# Designing a minibinder for an ArsR-type protein

A phenylalanine projects from one helix of the target, offering its aromatic ring to a binder. Leucines lie beside it, and a proline-glycine turn leads toward a glutamate across the site. The target is a bacterial HTH arsR-type domain-containing protein.

Target sequence: MSILPDTVSPDLAHPQEQELQLTQVLFALSDPGRLDIVRQLRDGPVEMANCNLMDPEVAKSTKSHLFKVLREAGVIRNIPKGRGRLLSLRRDSLDRRFPGLLEAVLNAN

Starting 64-residue minibinder: QPPPKTISEYKSEFLEFMRKLEKNPSDEFYGFSPEQIRRFKRLFKAFIKVQKKKNGLEDDDFDL

Predicted structure:
Amino acid sequence: MSILPDTVSPDLAHPQEQELQLTQVLFALSDPGRLDIVRQLRDGPVEMANCNLMDPEVAKSTKSHLFKVLREAGVIRNIPKGRGRLLSLRRDSLDRRFPGLLEAVLNAN
Amino acid sequence: QPPPKTISEYKSEFLEFMRKLEKNPSDEFYGFSPEQIRRFKRLFKAFIKVQKKKNGLEDDDFDL
């Protein structure tokens, strides 16, 4: 039998909480597209397929890169859900490592 | 369990990052633009403002 019951993709690497650096987190959030993604996650997890950029001229490969940069900085969690991916903010880690950071970012104009 | 950093420690990290950025601006950050730098600075300032508000008495206490 070559078929697994749930053929989700292997889990992507996420930095450990103690590896997070404030400057890398803020750099990841300095791009308007990445900040747009983060704001869409404000109220809870979103399936990756439903997380769309407001600027339709952004290429699809660029969208994938935005998610990668946010994950590698430790801002978002990107995990399997069925045949797709579920995105969420790493609120727990960000709030422990940088108290008030996510609040400041989400409330900034 | 490392303790939360002080405002002074956060400022030191910010300045070190800015120094690295000025030394090698494009290759490490893939098109880090002047607009992104301005936004990075604005977000840092907003974070520091929240830190000051949350800590009624600042850890650094250089108000001597």

All structures and outcomes here are computed, with effects judged from interface scores instead of experiments.

The binder's second helix supplies most of the starting interface, laying Phe40, Leu43, Phe44 and Phe47 along a surface that includes the target's Leu22, Leu26 and that projecting Phe27. Each step mutates the incumbent, the best binder design so far.

## The second helix and its flanks

Problem 1. What follows from K53R/K54Q/D63E, late in the second helix and in the tail?

Solution. The variant is superior by the score and becomes the incumbent. Where Lys53 had no steady partner, Arg53 forms a salt bridge with target Glu103. Gln54 only grazes target Pro99, against which lysine packed, and position 63 stays free. The bridge is the likeliest benefit, although the mutations are not tested separately.

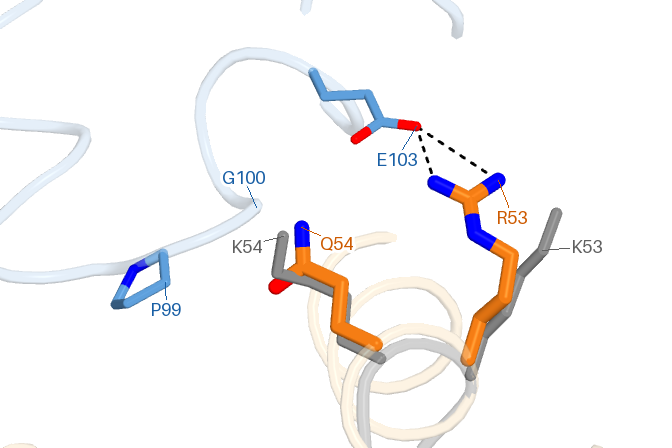
K54Q and K53R near target Pro99, Gly100 and Glu103, with old side chains gray, new ones orange and target residues blue. Here and below, any dashes link polar atoms that lie close in one sampled model; the text follows the consensus of the predictions, so the two can differ.

Problem 2. How does Q36M/F47K/R53M, all in the second helix, compare?

Solution. It is far inferior by the score, and no reliable complex is predicted. In the incumbent, Phe47 rests among target Leu22, Phe98, Gly100 and Leu101, where a charged lysine would probably be costly to bury. Met53 also cannot form the salt bridge, so the blame may be shared.

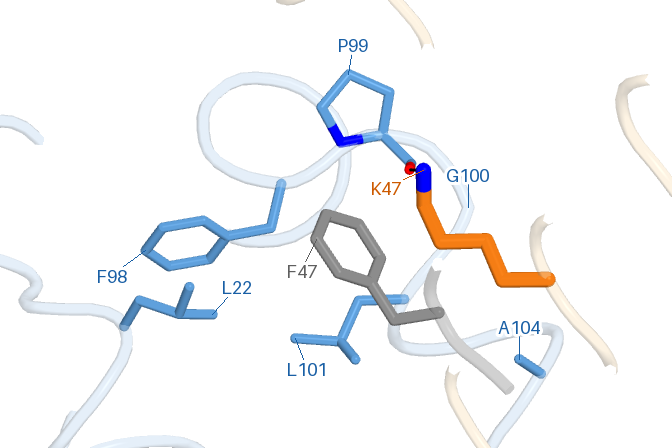
F47K amid target Leu22, Phe98, Gly100 and Leu101.

Problem 3. What does Q36Y/R42L do in the same helix?

Solution. By the score, the pair is inferior. Tyr36 trades glutamine's packing against target Ser30 for packing and a hydrogen bond with neighbouring Asp31. Leu42 loses arginine's glancing contact with target Asn109. An exposed hydrogen bond competes with water, which may explain why it brings no net gain.

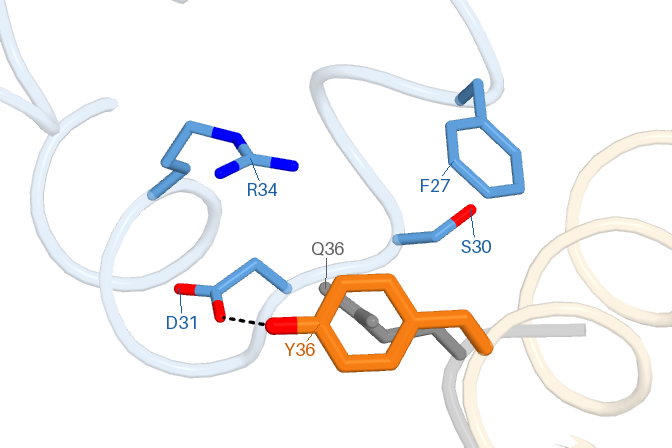
Q36Y near target Phe27, Ser30, Asp31 and Arg34.

Problem 4. Where does R39M/A46V, also in the second helix, stand?

Solution. It is inferior to the incumbent by the score. Met39 still lies against target Ser30 and Leu35 but cannot donate arginine's hydrogen bond to the Ser30 backbone. Val46, like alanine, only brushes target Ala104. The missing bond may matter, as may packing lost elsewhere along the helix.

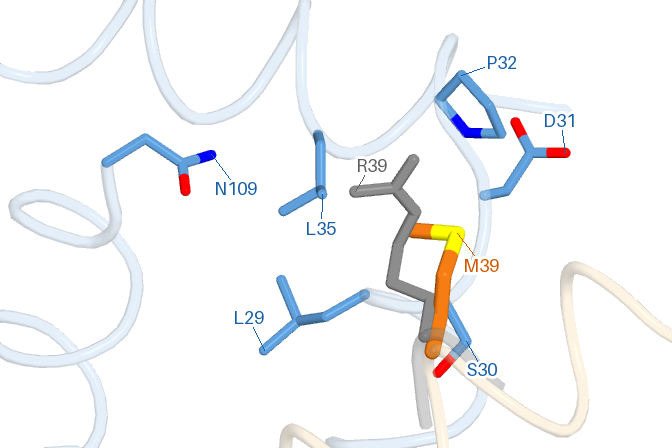
R39M beside target Ser30, Asp31, Pro32 and Leu35.

## The hydrophobic centre and its surroundings

Problem 5. What is the effect of F40L/V50A, along the second helix?

Solution. The score rates it inferior. Phe40 spans target Thr23, Leu26 and Phe27, whereas leucine reaches Leu26 and Ser30. Ala50 keeps target Gly100 but gives up valine's contacts with Glu103 and Ala104. Both smaller side chains plausibly leave useful surface uncovered.

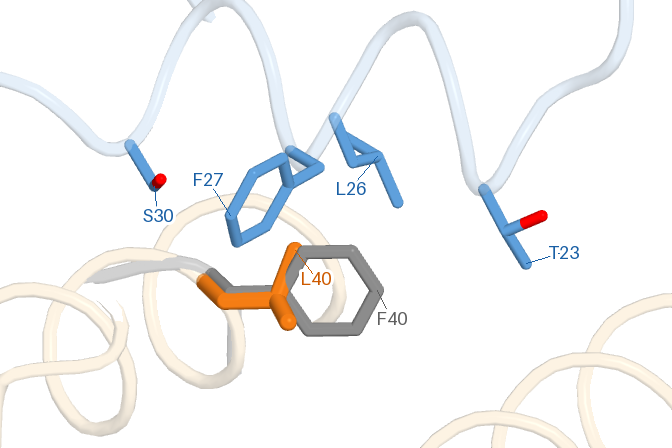
F40L with target Thr23, Leu26, Phe27 and Ser30.

Problem 6. How does the middle of that helix respond to R42K/F44E/A46G?

Solution. The result is far inferior by the score. Phe44 covered target Leu22 and Leu26, while Glu44 finds no lasting partner, and Lys42 loses a faint contact with target Asn109. A carboxylate probably suits those leucines poorly, and glycine may also loosen the helix.

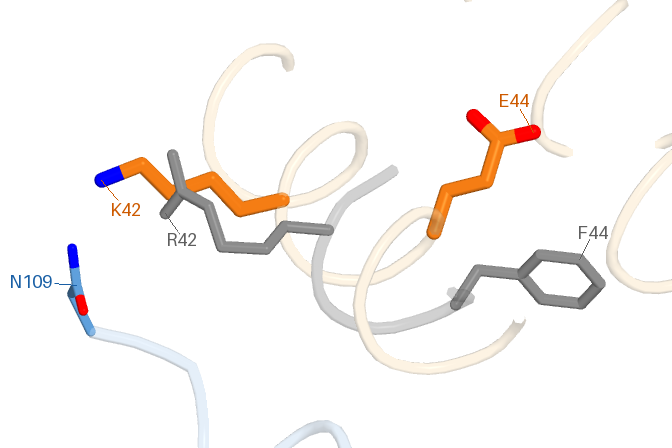
F44E and R42K with target Asn109, the old binder overlaid on the new pose.

Problem 7. What comes of F17Y/K23R/Q36N, which alters both helices?

Solution. This step is inferior by the score. Tyr17 keeps target Thr23 and adds Phe27, Asn36 adds a hydrogen bond to target Asp31, and binder position 23 stays unengaged. Elsewhere, binder Tyr10 loses its hold on target Arg97 and Phe98. The local gains do not explain the outcome, though that distant loss might.

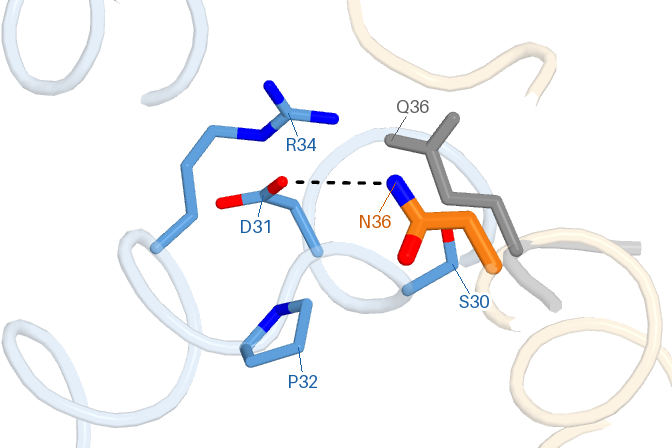
Q36N near target Ser30, Asp31, Pro32 and Arg34.

Problem 8. How does F40M/V50P fare in the second helix?

Solution. By the score it is far inferior. Met40 retains target Leu26 and Phe27 but trades Thr23 for Ser30, and Pro50 loses valine's packing. The Arg53 salt bridge disappears, along with binder Gln51's hydrogen bond to the backbone of target Pro99. Proline lacks the amide hydrogen a helix uses, so it may distort this whole stretch.

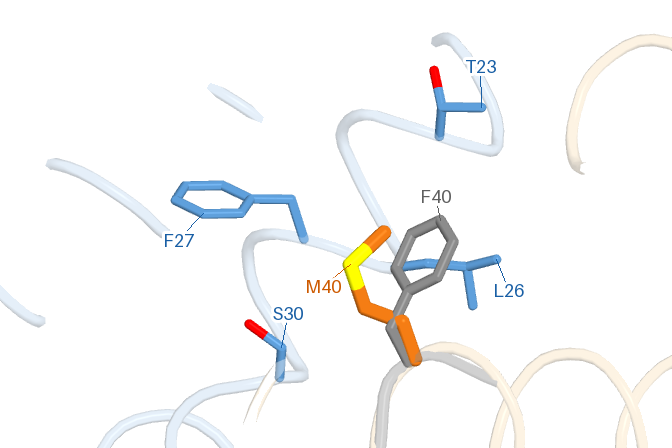
F40M against target Thr23, Leu26, Phe27 and Ser30.

Problem 9. And F40H/R42K, in the same helix?

Solution. The pair proves inferior by the score. His40 hydrogen-bonds to the backbone of target Thr23 and keeps Leu26, but no longer packs against Thr23 or Phe27. Lys42 has no steady partner, and binder Arg39 loses its bond to target Ser30. A polar ring seems a poor substitute for phenylalanine's broad nonpolar face.

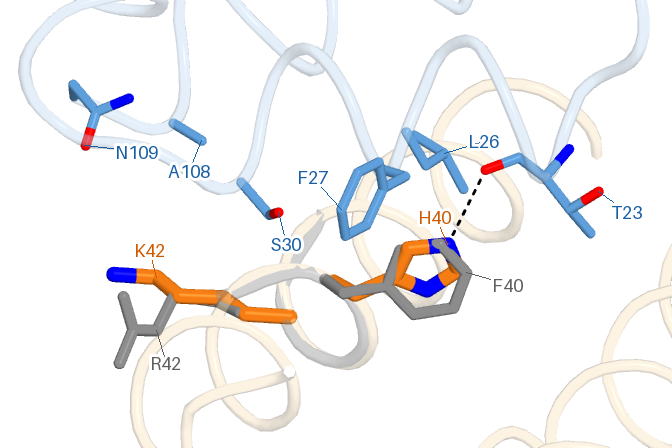
F40H and R42K with target Thr23, Leu26, Phe27 and Asn109.

## The loops and the helical face

Problem 10. What happens with F32M/Q54L, in the connecting loop and late in the second helix?

Solution. Superior by the score, this design becomes the incumbent. Met32 takes over phenylalanine's contact with target Phe27, while Leu54 settles against target Pro99, which glutamine only skimmed. Leucine plausibly suits proline's nonpolar ring, but either mutation could supply the gain.

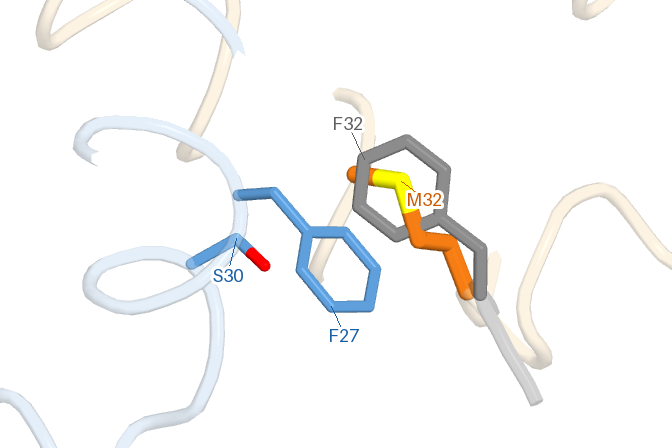
F32M beside target Phe27 and Ser30.

Problem 11. What does F44M/F47Y/L54F do along the second helix?

Solution. It leaves the design far inferior by the score. Met44 and Tyr47 keep their predecessors' partners, and Phe54 adds target Gly100, so these contacts hardly explain the drop. A hydroxyl in nonpolar surroundings at position 47 may contribute, as may the accompanying loss of the Arg53 salt bridge.

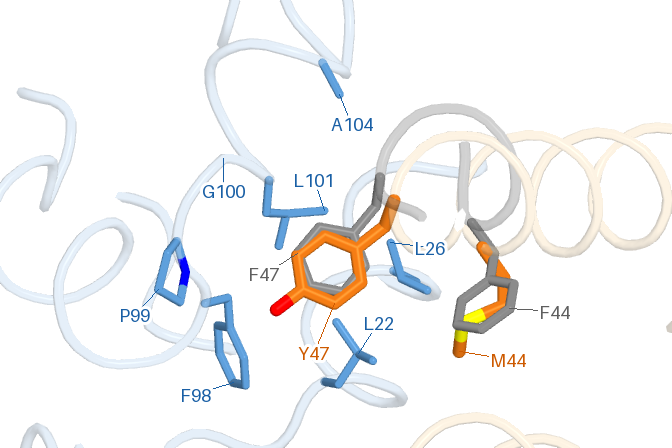
F47Y and F44M among target Leu22, Leu26, Phe98 and Leu101.

Problem 12. How does K5Y/F44M/A46N, in the N-terminal loop and second helix, compare?

Solution. The score places it as inferior. Tyr5 gains only a light touch on target Arg97, and Asn46 merely grazes target Ala104 and Ala108. Met44 again keeps target Leu22 and Leu26, and again the salt bridge is lost. Flexible methionine may support the interface less well than a ring, but F44M is never tested alone.

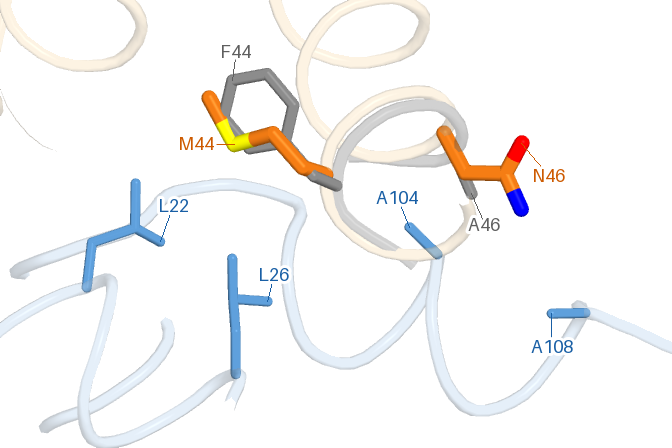
F44M and A46N with target Leu22, Leu26, Ala104 and Ala108.

Problem 13. What results from P4N/Y10R, in the N-terminal loop and first helix?

Solution. The variant is inferior by the score. Asn4 exchanges proline's packing against target Pro99 for marginal contacts. Arg10 preserves tyrosine's contacts with target Leu22 and Phe98 and its hydrogen bond to the Arg97 backbone. Placing a positive charge beside these nonpolar residues may be the cost.

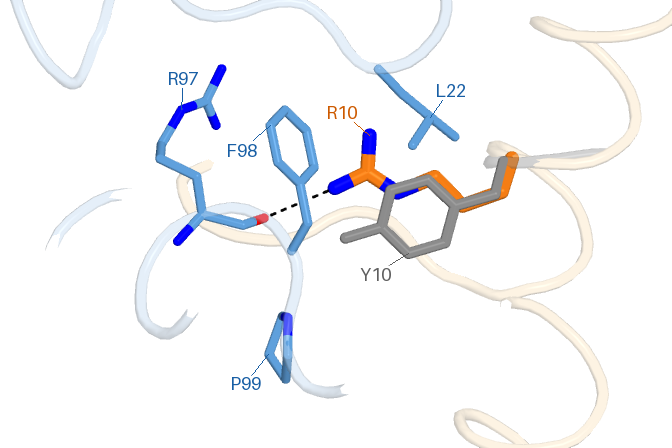
Y10R near target Leu22, Arg97, Phe98 and Pro99.

Problem 14. Where does P4N/Y30L/L54Q, spread over the loops and second helix, land?

Solution. It is about level by the score, and the incumbent stays. Asn4 now hydrogen-bonds to the backbone of target Arg96 and lies against Arg97. Binder Leu30, like tyrosine, scarcely meets target Phe27, and Gln54 gives up leucine's packing against target Pro99. Gains and losses may cancel, or these positions may matter little.

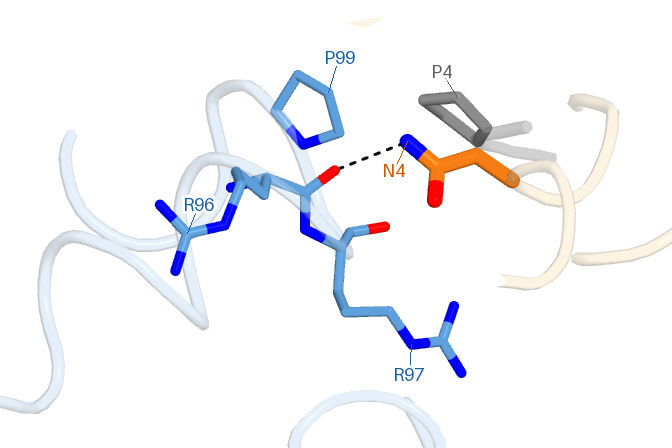
P4N beside target Arg96, Arg97 and Pro99.

Problem 15. How does the second helix take R39F/A46V?

Solution. By the score, this combination is inferior. Phe39 touches target Ser30, Leu35 and Ala108 but forfeits arginine's backbone hydrogen bond and its contact with Pro32. Val46 remains peripheral. As in step 4, nonpolar packing seems not to replace arginine, though both steps carry A46V, which could also be responsible.

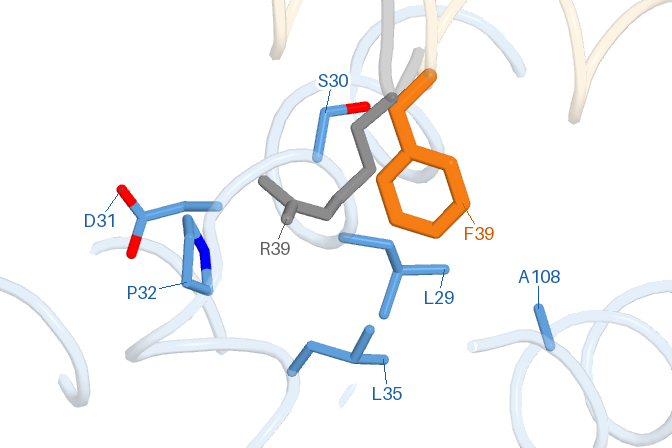
R39F with target Ser30, Pro32, Leu35 and Ala108.

Problem 16. What is the outcome of K5M/R39K/F47I, in the N-terminal loop and second helix?

Solution. The design is far inferior by the score. Ile47 keeps target Leu101 and adds Ala104 but abandons Leu22, Phe98 and Gly100. Lys39 holds none of arginine's contacts, and binder Phe40 loses target Thr23 and Phe27. Met5 newly reaches target Leu22, Arg97 and Phe98, apparently too little to offset the helix's losses.

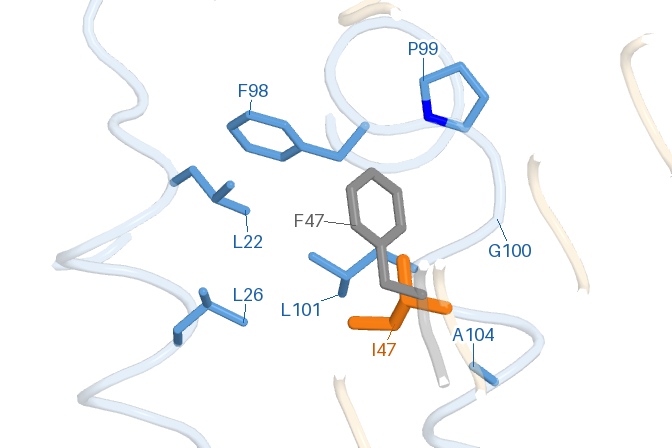
F47I amid target Leu22, Phe98, Leu101 and Ala104.

## The whole interface

The best design comes from step 10. It carries F32M/K53R/K54L/D63E relative to the start, is superior to it by the score, and has a confidently predicted interface.

Final sequence: QPPPKTISEYKSEFLEFMRKLEKNPSDEFYGMSPEQIRRFKRLFKAFIKVQKRLNGLEDDDFEL

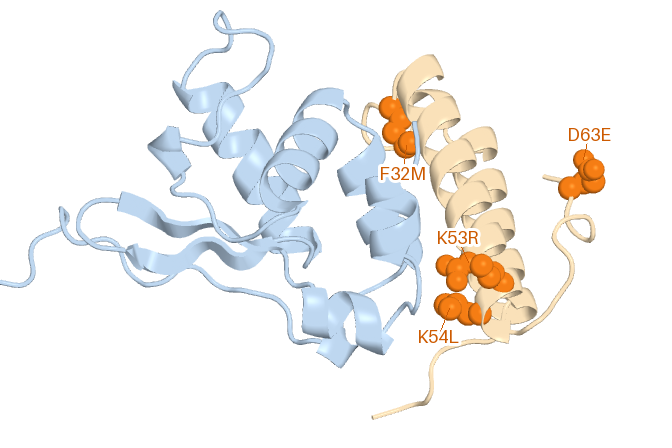
The final complex, with the target pale blue, the binder pale orange and side chains that differ from the start as orange spheres.

Because mutations always came in groups, preferences at single positions are inferences. The predictions favor a binder helix with phenylalanines at 40, 44 and 47, covering the target's nonpolar surface from Phe27 through Leu22 to Leu101, supported by binder Tyr10 and Val50. At the edges, they favor Arg39 for the backbone of target Ser30 and Arg53 for target Glu103. Met32 against target Phe27 and Leu54 against target Pro99 are favored together, although glutamine at 54 can be tolerated.

The predictions disfavor charged, polar or smaller replacements for the central phenylalanines, proline or glycine within the second helix, and new hydrogen bonds gained at the expense of central packing.